Interviewer: The target is a bacterial UPF0033 domain-containing protein, with this sequence: MVEVDVRGLSCPIPVVKTKKAMEQNPGQTLAVLTDNETSRENVSRLAENWGYQVQVEKVAGGYRLLLTPNKS

The starting antibody Fv is: VH: QVQLEQSGAEVKKPGSSVKVSCKASGPSSLSHHVSWVRQAPGQGLEWMGRILPVRDVRNYAQKFQGRVTFTADKSTATSYMELRSLKSEDTAVYYCARDVYHLVGFILDVWGLGTTVTVSS VL: DIVMTQSPLSLPVIPGEPASISCRSSQSLSNSAGFNYLDWYLQKPGQSPQLLIYLASYRASGVPDRFSGSGSGTDFTLTISRVEAEDVGVYYCLQTFNVKSYTFGGGTKLEIK

Predicted structure:
């Protein structure tokens, strides 16, 4: 499982890093660590539109997003 | 610089189908969405849907659900829009557009020149 | 679907004068972070549409400074500070808030008096 830590980063960097990780790790599940609602929402929007299912877990200090590739 | 090359004009009879192609020229792998937009004579722009070829994700506007199919061939960097059961109201210019994720949203930043489809009896 | 309503339908302008085009949506286009998913396109006579403004207020590459976008939520405005002859054409707003169902406004035709 690929982990992407975008905590402490400002828009649009969390989305840019997540998109890069998706491109570099095709077909793999990603875990994205976020620390605010904006990053959670924007990363979720990207992932859903890129054919991933998004599971959001509230954790200490933010959110852990599990991005699972849809069957293609 | 990316350019989108569309197939030539088509004249079709009602009840038939049309398949329009959109080939990306330059360094493109169809790693972005392709949106399809049509414009009837003297009318405004109408979004038909989009496809993300690398992930095989498709979205169809409700009006066209069941009548339109988007496909793509990554080896030729070409996407296709097929519209079935044509009616005279489907006479329009059909555009493809590169639909890219920029900052935090999608934009249609590069457009093809359009393909005229005429449906007449 | 999100309904987009443009006004005016036609806008005759004297060159050098300002112009304003309105776009209203049937529901908010703002997300919780304050981004507004409203874009503006220009279709010059005989041409394909071209992007002018995205996310309500960001100018696309190569678009002159006389074009600006403003507004939020359901009310948006495209402003041309000084209209030039090359600005004639039809202006469309587009919402991409609902990525499964983009919708265009009906268009505003800008023409020279």
């Amino acid at each position: 499982m690929v982990e992407v830590d975008v905590r402490g980063l400002s828009c649009p960097i969390p989305v840019v890093k997540t998109k890069k990780a998706m491109e570099q790790n095709p077909g793999q599940t990603l875990a994205v660590l976020t620390d605010n609602e904006t990053s959670r929402e924007n990363v979720s929007r990207l992932a859903e539109n890129w054919g991933y299912q998004v599971q959001v877990e509230k954790v200490a200090g933010g959110y852990r997003l599990l991005l699972t590739p849809n069957k293609s | 610089q990316v350019q989108l090359e569309q197939s030539g004009a088509e004249v079709k009879k009602p009840g038939s189908s049309v398949k329009v192609s959109c080939k990306a020229s330059g360094p493109s792998s169809l790693s972005h969405h392709v949106s399809w937009v049509r414009q009837a004579p003297g009318q405004g722009l109408e979004w038909m849907g989009r496809i993300l070829p690398v992930r095989d994700v498709r979205n169809y506007a409700q009006k066209f659900q069941g009548r339109v199919t988007f496909t793509a061939d990554k080896s030729t960097a070409t996407s296709y829009m097929e519209l079935r059961s044509l009616k005279s109201e489907d006479t329009a210019v059909y555009y493809c557009a590169r639909d890219v994720y920029h900052l935090v949203g999608f934009i249609l930043d590069v457009w093809g020149l359009g393909t005229t489809v005429t449906v007449s009896s | 679907d999100i309904v987009m309503t443009q006004s005016p339908l036609s806008l005759p302008v004297i060159p050098g004068e300002p112009a304003s085009i309105s776009c209203r949506s049937s529901q908010s286009l703002s997300n919780s972070a304050g981004f507004n998913y409203l874009d503006w396109y220009l279709q010059k006579p005989g041409q394909s549409p071209q992007l002018l403004i995205y996310l309500a207020s960001y100018r696309a590459s190569g678009v002159p400074d006389r074009f600006s976008g403003s507004g939020s939520g359901t009310d948006f405005t495209l402003t041309i500070s000084r209209v030039e002859a090359e600005d004639v054409g039809v202006y469309y707003c587009l919402q991409t808030f609902n990525v499964k169902s983009y919708t265009f406004g009906g268009g505003t035709k800008l023409e020279i008096k």

Where does it sit?

Designer: On a mostly helical face, including target E41, R45, N49 and W50. Every structure and outcome here is a computed prediction that remains untested. HC and LC mark the antibody's heavy and light chains, each numbered sequentially.

Interviewer: The first candidate combines HC S31F, HC V57N and LC N31H. Is binding preserved?

Designer: No, it's predicted to fall. HC S31 and V57 only graze target W50, while LC N31 rests against target E41. The candidate has no dependable placement, so the contacts can't tell us which substitution matters.

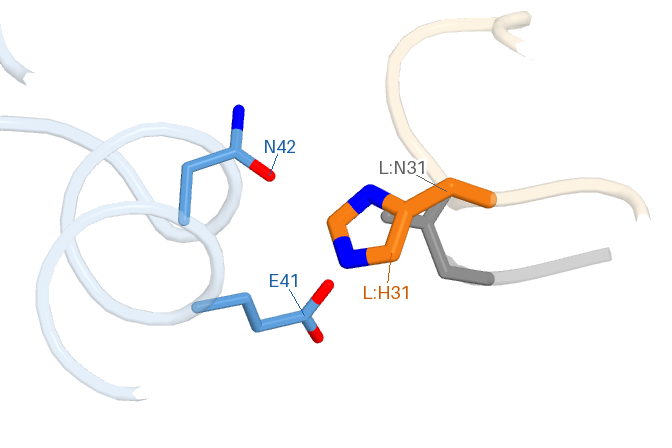
LC N31H beside target E41 and N42, with the old side chain gray, the new one orange and target residues blue. Throughout, dashed lines are the polar contacts of just the one model drawn; the text counts only contacts that most of the models share.

Interviewer: Does LC N31S make a stronger or weaker binder than the start?

Designer: A stronger one, by prediction. In CDR-L1, asparagine simply lies against target E41, whereas serine hydrogen-bonds to it. A small hydroxyl probably suits that acidic neighbor. This becomes the best design so far.

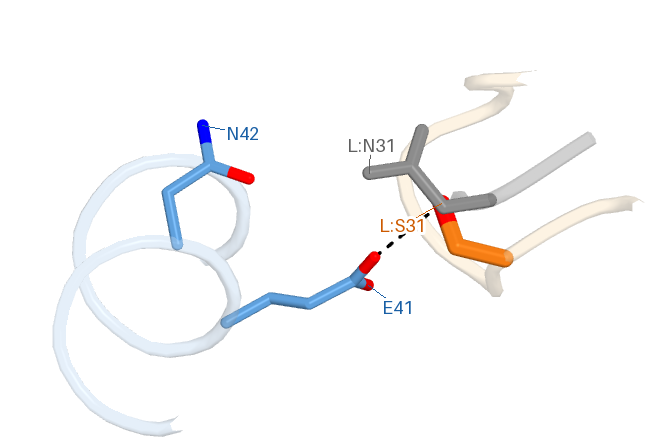
LC N31S with target E41 and N42.

Interviewer: Quick check on HC R55G: gain, loss or wash?

Designer: A large predicted loss. This CDR-H2 arginine lies against target W50 and hydrogen-bonds to the backbone of W50 and G51. Glycine has no side chain to do either job, and the complex becomes uncertain.

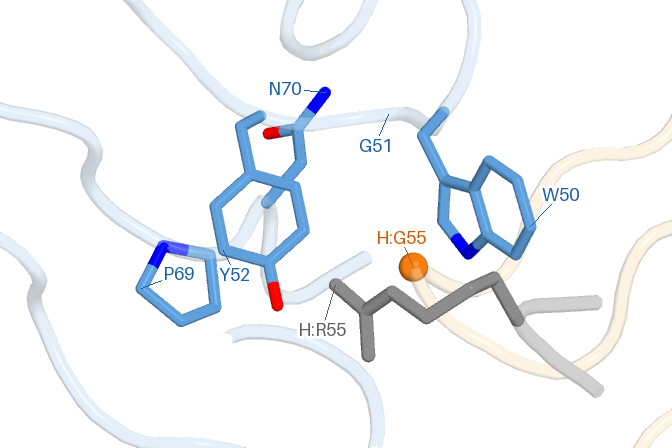
HC R55G with target W50, G51, Y52, P69 and N70.

Interviewer: Does LC A33G outperform the best design so far?

Designer: No, predicted binding is on par. Alanine touches target T38, and its backbone hydrogen-bonds to E41. Glycine only brushes both, and the LC S31 hydrogen bond disappears too. The contacts don't explain why this costs so little. Alanine stays.

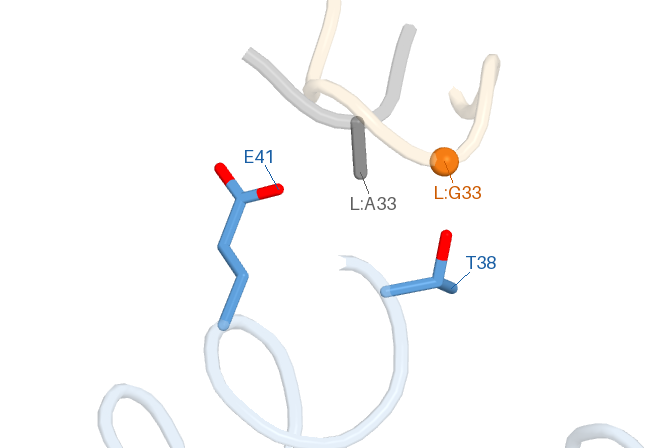
LC A33G with target T38 and E41.

Interviewer: Should HC S31L, HC L52F and LC F97W go into affinity maturation together?

Designer: No, they seem to undermine predicted binding badly. HC S31 is peripheral, HC L52 sits against target W50, and the LC F97 backbone hydrogen-bonds to target R45. All the replacements are larger, so crowding is plausible, but no reliable arrangement emerges to confirm it.

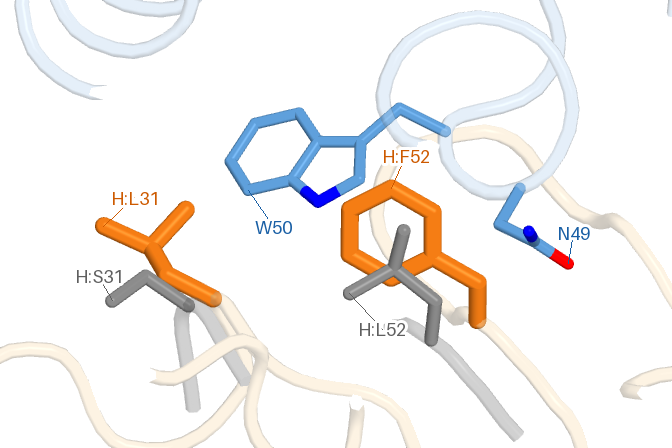
HC L52F and HC S31L with target N49 and W50.

Interviewer: Does binding survive LC Y37S?

Designer: It's predicted to drop sharply. The tyrosine lies against target R45, and aromatic rings make good partners for arginine's flat, charged end. Serine probably leaves that surface unsupported, though the model can't place this candidate with confidence.

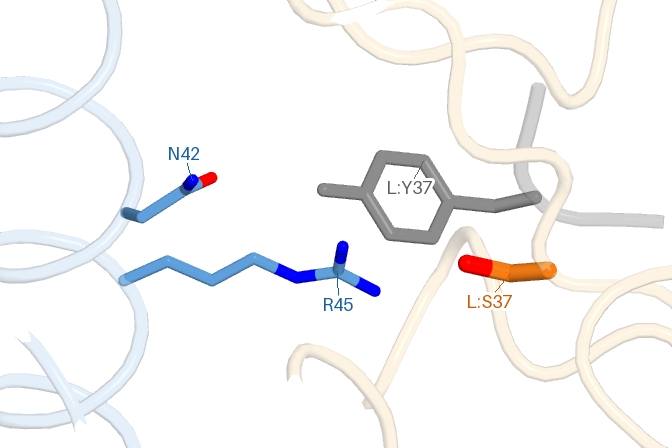
LC Y37S with target N42 and R45.

Interviewer: Take HC F106N, LC S32Y and LC F97H together. Stronger or weaker?

Designer: Neither; predicted binding is equivalent. HC 106, in CDR-H3, trades packing against target N49 and W50 for hydrogen bonds to R45 and N49. LC 32 loses its side-chain hydrogen bond to target E41, keeps the backbone one, and leans on E37 and E41. LC 97 keeps its backbone bond to target R45. Nearby contacts shift too, so gains and losses may cancel. Nothing is carried forward.

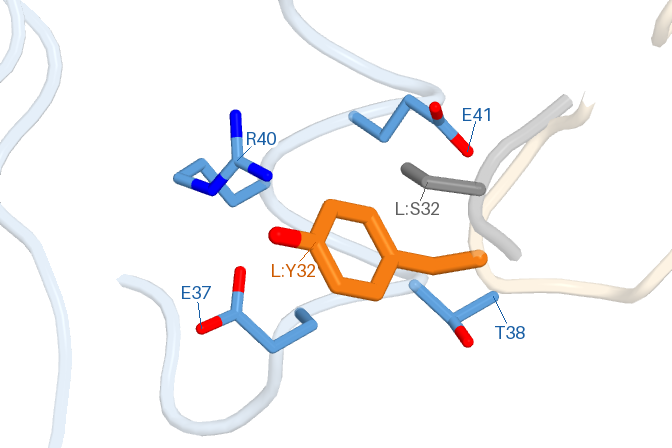
LC S32Y with target E37, T38, R40 and E41.

Interviewer: HC H33T, HC R55I and LC A33Y: gain, loss or wash?

Designer: A heavy loss in the model, with no trustworthy pose. HC H33 hydrogen-bonds to the backbone of target N49 and touches W50, while LC A33 sits against target T38. Isoleucine can't supply HC R55's side-chain hydrogen bonds, a likely contributor, though the effects can't be separated.

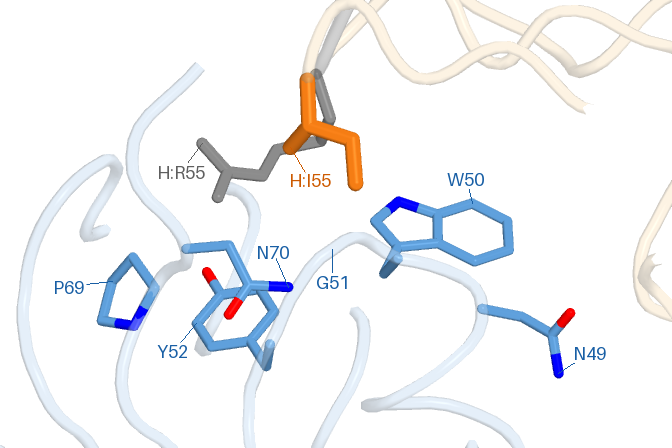
HC R55I, laid onto the earlier design's pose, with target N49, W50, G51, Y52, P69 and N70.

Interviewer: Is it fair to say LC F35L beats the best design so far?

Designer: No, it's predicted to underperform. This CDR-L1 phenylalanine reaches target C11, in a loop. Leucine loses that contact and only skims target N42. Being hydrophobic apparently isn't enough without the ring's reach.

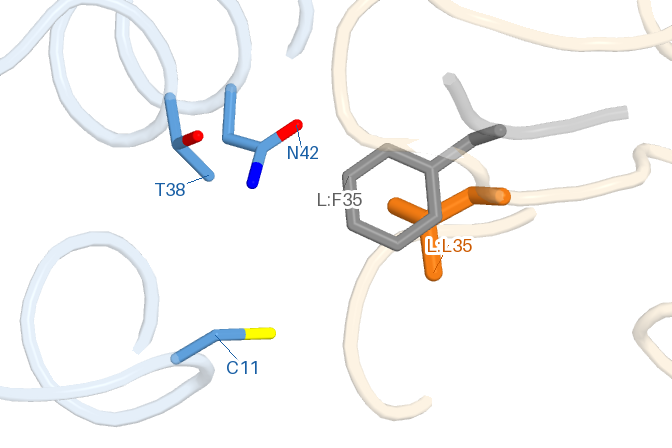
LC F35L with target C11, T38 and N42.

Interviewer: Would you advance HC H33F with HC R50P and HC R55E?

Designer: No, predicted binding suffers severely. The original residues all hydrogen-bond to the target, HC H33 and R50 at N49, and HC R55 at W50 and G51. None of the new side chains can donate such bonds, and proline may distort CDR-H2. With the pose unresolved, I can't single one out.

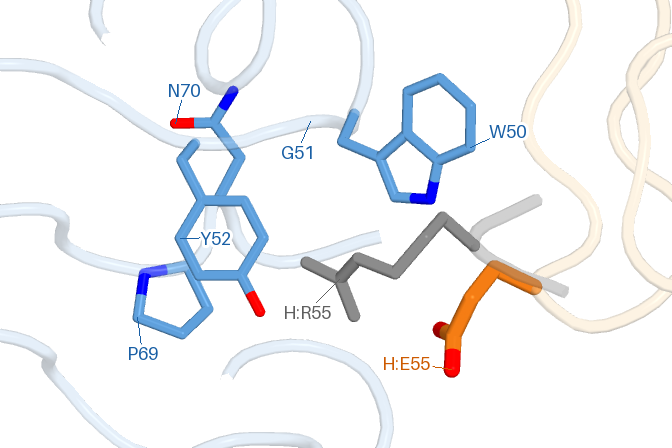
HC R55E, laid onto the earlier design's pose, with target W50, G51, Y52, P69 and N70.

Interviewer: Is binding preserved with HC R55K alone?

Designer: No, the predicted reduction is large, and the docking is uncertain. Lysine keeps the charge but lacks arginine's flat, branched tip. I infer that shape and hydrogen-bond geometry matter at target W50 and G51, which also fits the glycine, isoleucine and glutamate candidates.

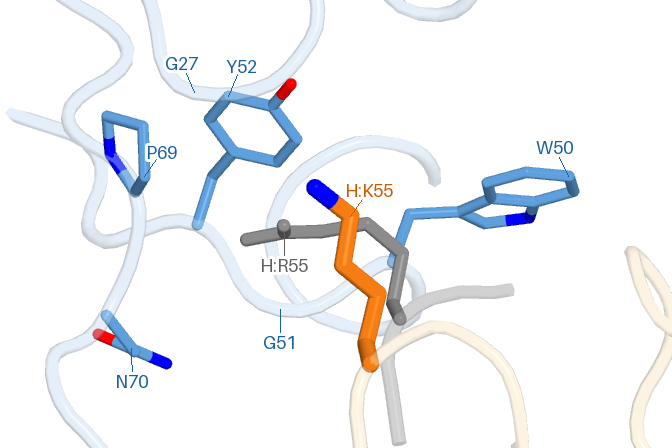
HC R55K with target G27, W50, G51, Y52, P69 and N70.

Interviewer: Which way do HC L52I, LC S32D and LC V99E move binding?

Designer: Toward much weaker, the model predicts. Isoleucine changes the branching against target W50. Aspartate replaces a hydrogen-bond partner of target E41 with a like charge, and glutamate puts a charge where valine touches target N49. Any could hurt, and there's no credible complex to judge from.

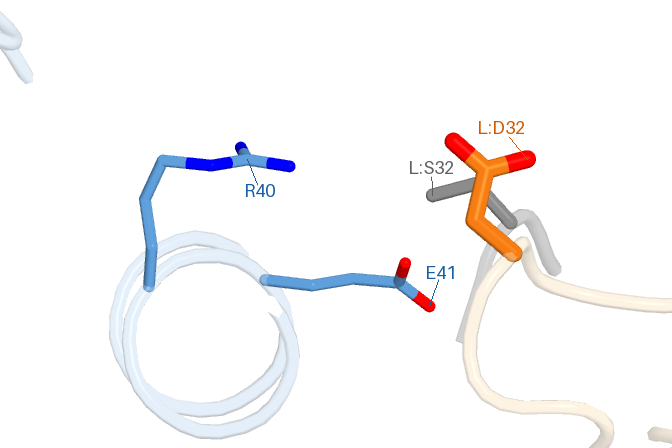
LC S32D, laid onto the earlier design's pose, with target R40 and E41.

Interviewer: And LC V99Y: gain, loss or wash?

Designer: A large predicted gain. In CDR-L3, valine touches only target N49, while tyrosine covers E48 as well. The broader ring probably fits more of the helix surface, outweighing a lost contact between HC Y101 and target W50. Added to LC N31S, it gives the best design so far.

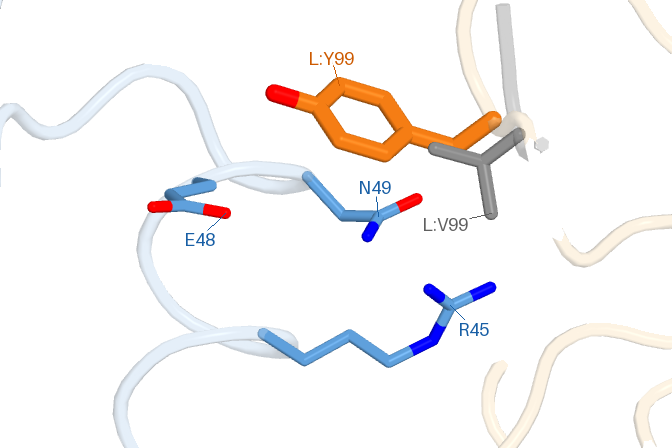
LC V99Y with target R45, E48 and N49.

Interviewer: Do HC H33F, HC Y101L and LC S32R together outperform that?

Designer: Yes, in the prediction, and they're all carried forward. HC F33 gives up histidine's hydrogen bond but packs against target N49 and W50. HC L101 keeps tyrosine's contacts with target V15, K19 and L46. LC R32 keeps only the backbone bond to target E41 and sits near R40, a potentially unfavorable like charge. HC F106 also gains contact with target L46, and LC F35 with N42. Snugger packing may explain the gain, but no single substitution can claim it.

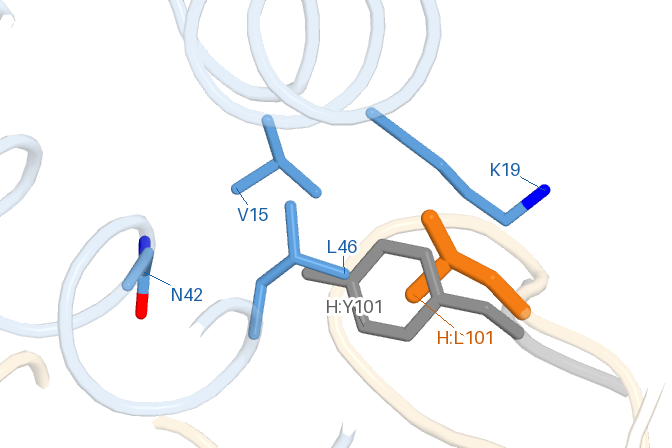
HC Y101L with target V15, K19, N42 and L46.

Interviewer: Should HC F106R go into maturation?

Designer: No, it seems to weaken predicted binding. Phenylalanine nestles against target L46, N49 and W50, whereas arginine hardly reaches N49. HC V54 picks up contact with target W50, but HC F33 loses it, and LC F35 loses target N42. Arginine apparently provides neither the ring's packing nor the hydrogen bonds asparagine made in the earlier combination.

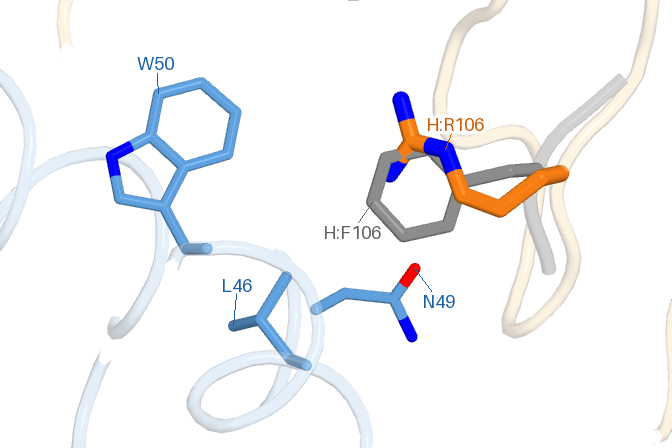
HC F106R with target L46, N49 and W50.

Interviewer: Which design comes out best overall?

Designer: The one with HC H33F and Y101L, plus LC N31S, S32R and V99Y. It's predicted to bind far better than the start, with a confidently modelled interface: VH: QVQLEQSGAEVKKPGSSVKVSCKASGPSSLSHFVSWVRQAPGQGLEWMGRILPVRDVRNYAQKFQGRVTFTADKSTATSYMELRSLKSEDTAVYYCARDVLHLVGFILDVWGLGTTVTVSS VL: DIVMTQSPLSLPVIPGEPASISCRSSQSLSSRAGFNYLDWYLQKPGQSPQLLIYLASYRASGVPDRFSGSGSGTDFTLTISRVEAEDVGVYYCLQTFNYKSYTFGGGTKLEIK

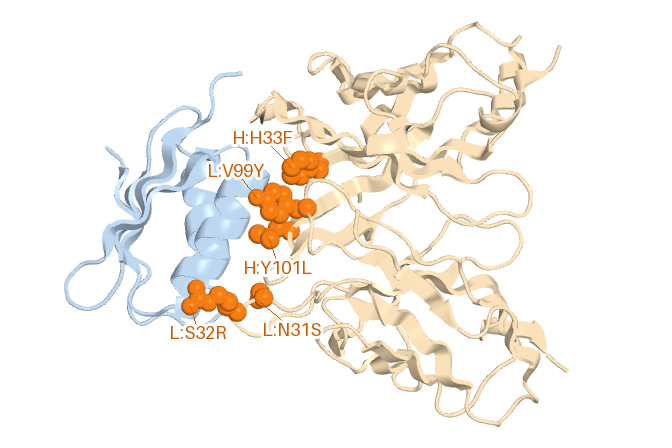
The whole final complex, with the target pale blue, the binder pale orange and side chains that differ from the start as orange spheres.

Interviewer: So what does this target want from a binder?

Designer: The predictions favor close packing around target N49 and W50, from HC F33, L52 and F106, with HC R50 hydrogen-bonding to N49 and arginine specifically at HC 55. Leucine at HC 101 covers target V15, K19 and L46.

They also favor aromatic rings at LC 35 against target C11, LC 37 against R45, and LC 99 across E48 and N49. Near target E41, serine is preferred at LC 31, although its hydrogen bond isn't evident in the final model. LC 32 and 97 contribute backbone hydrogen bonds and accept some side-chain variety, at least in combinations.

They argue against replacing HC R55, even with lysine, shrinking LC F35 or Y37, or putting arginine at HC 106.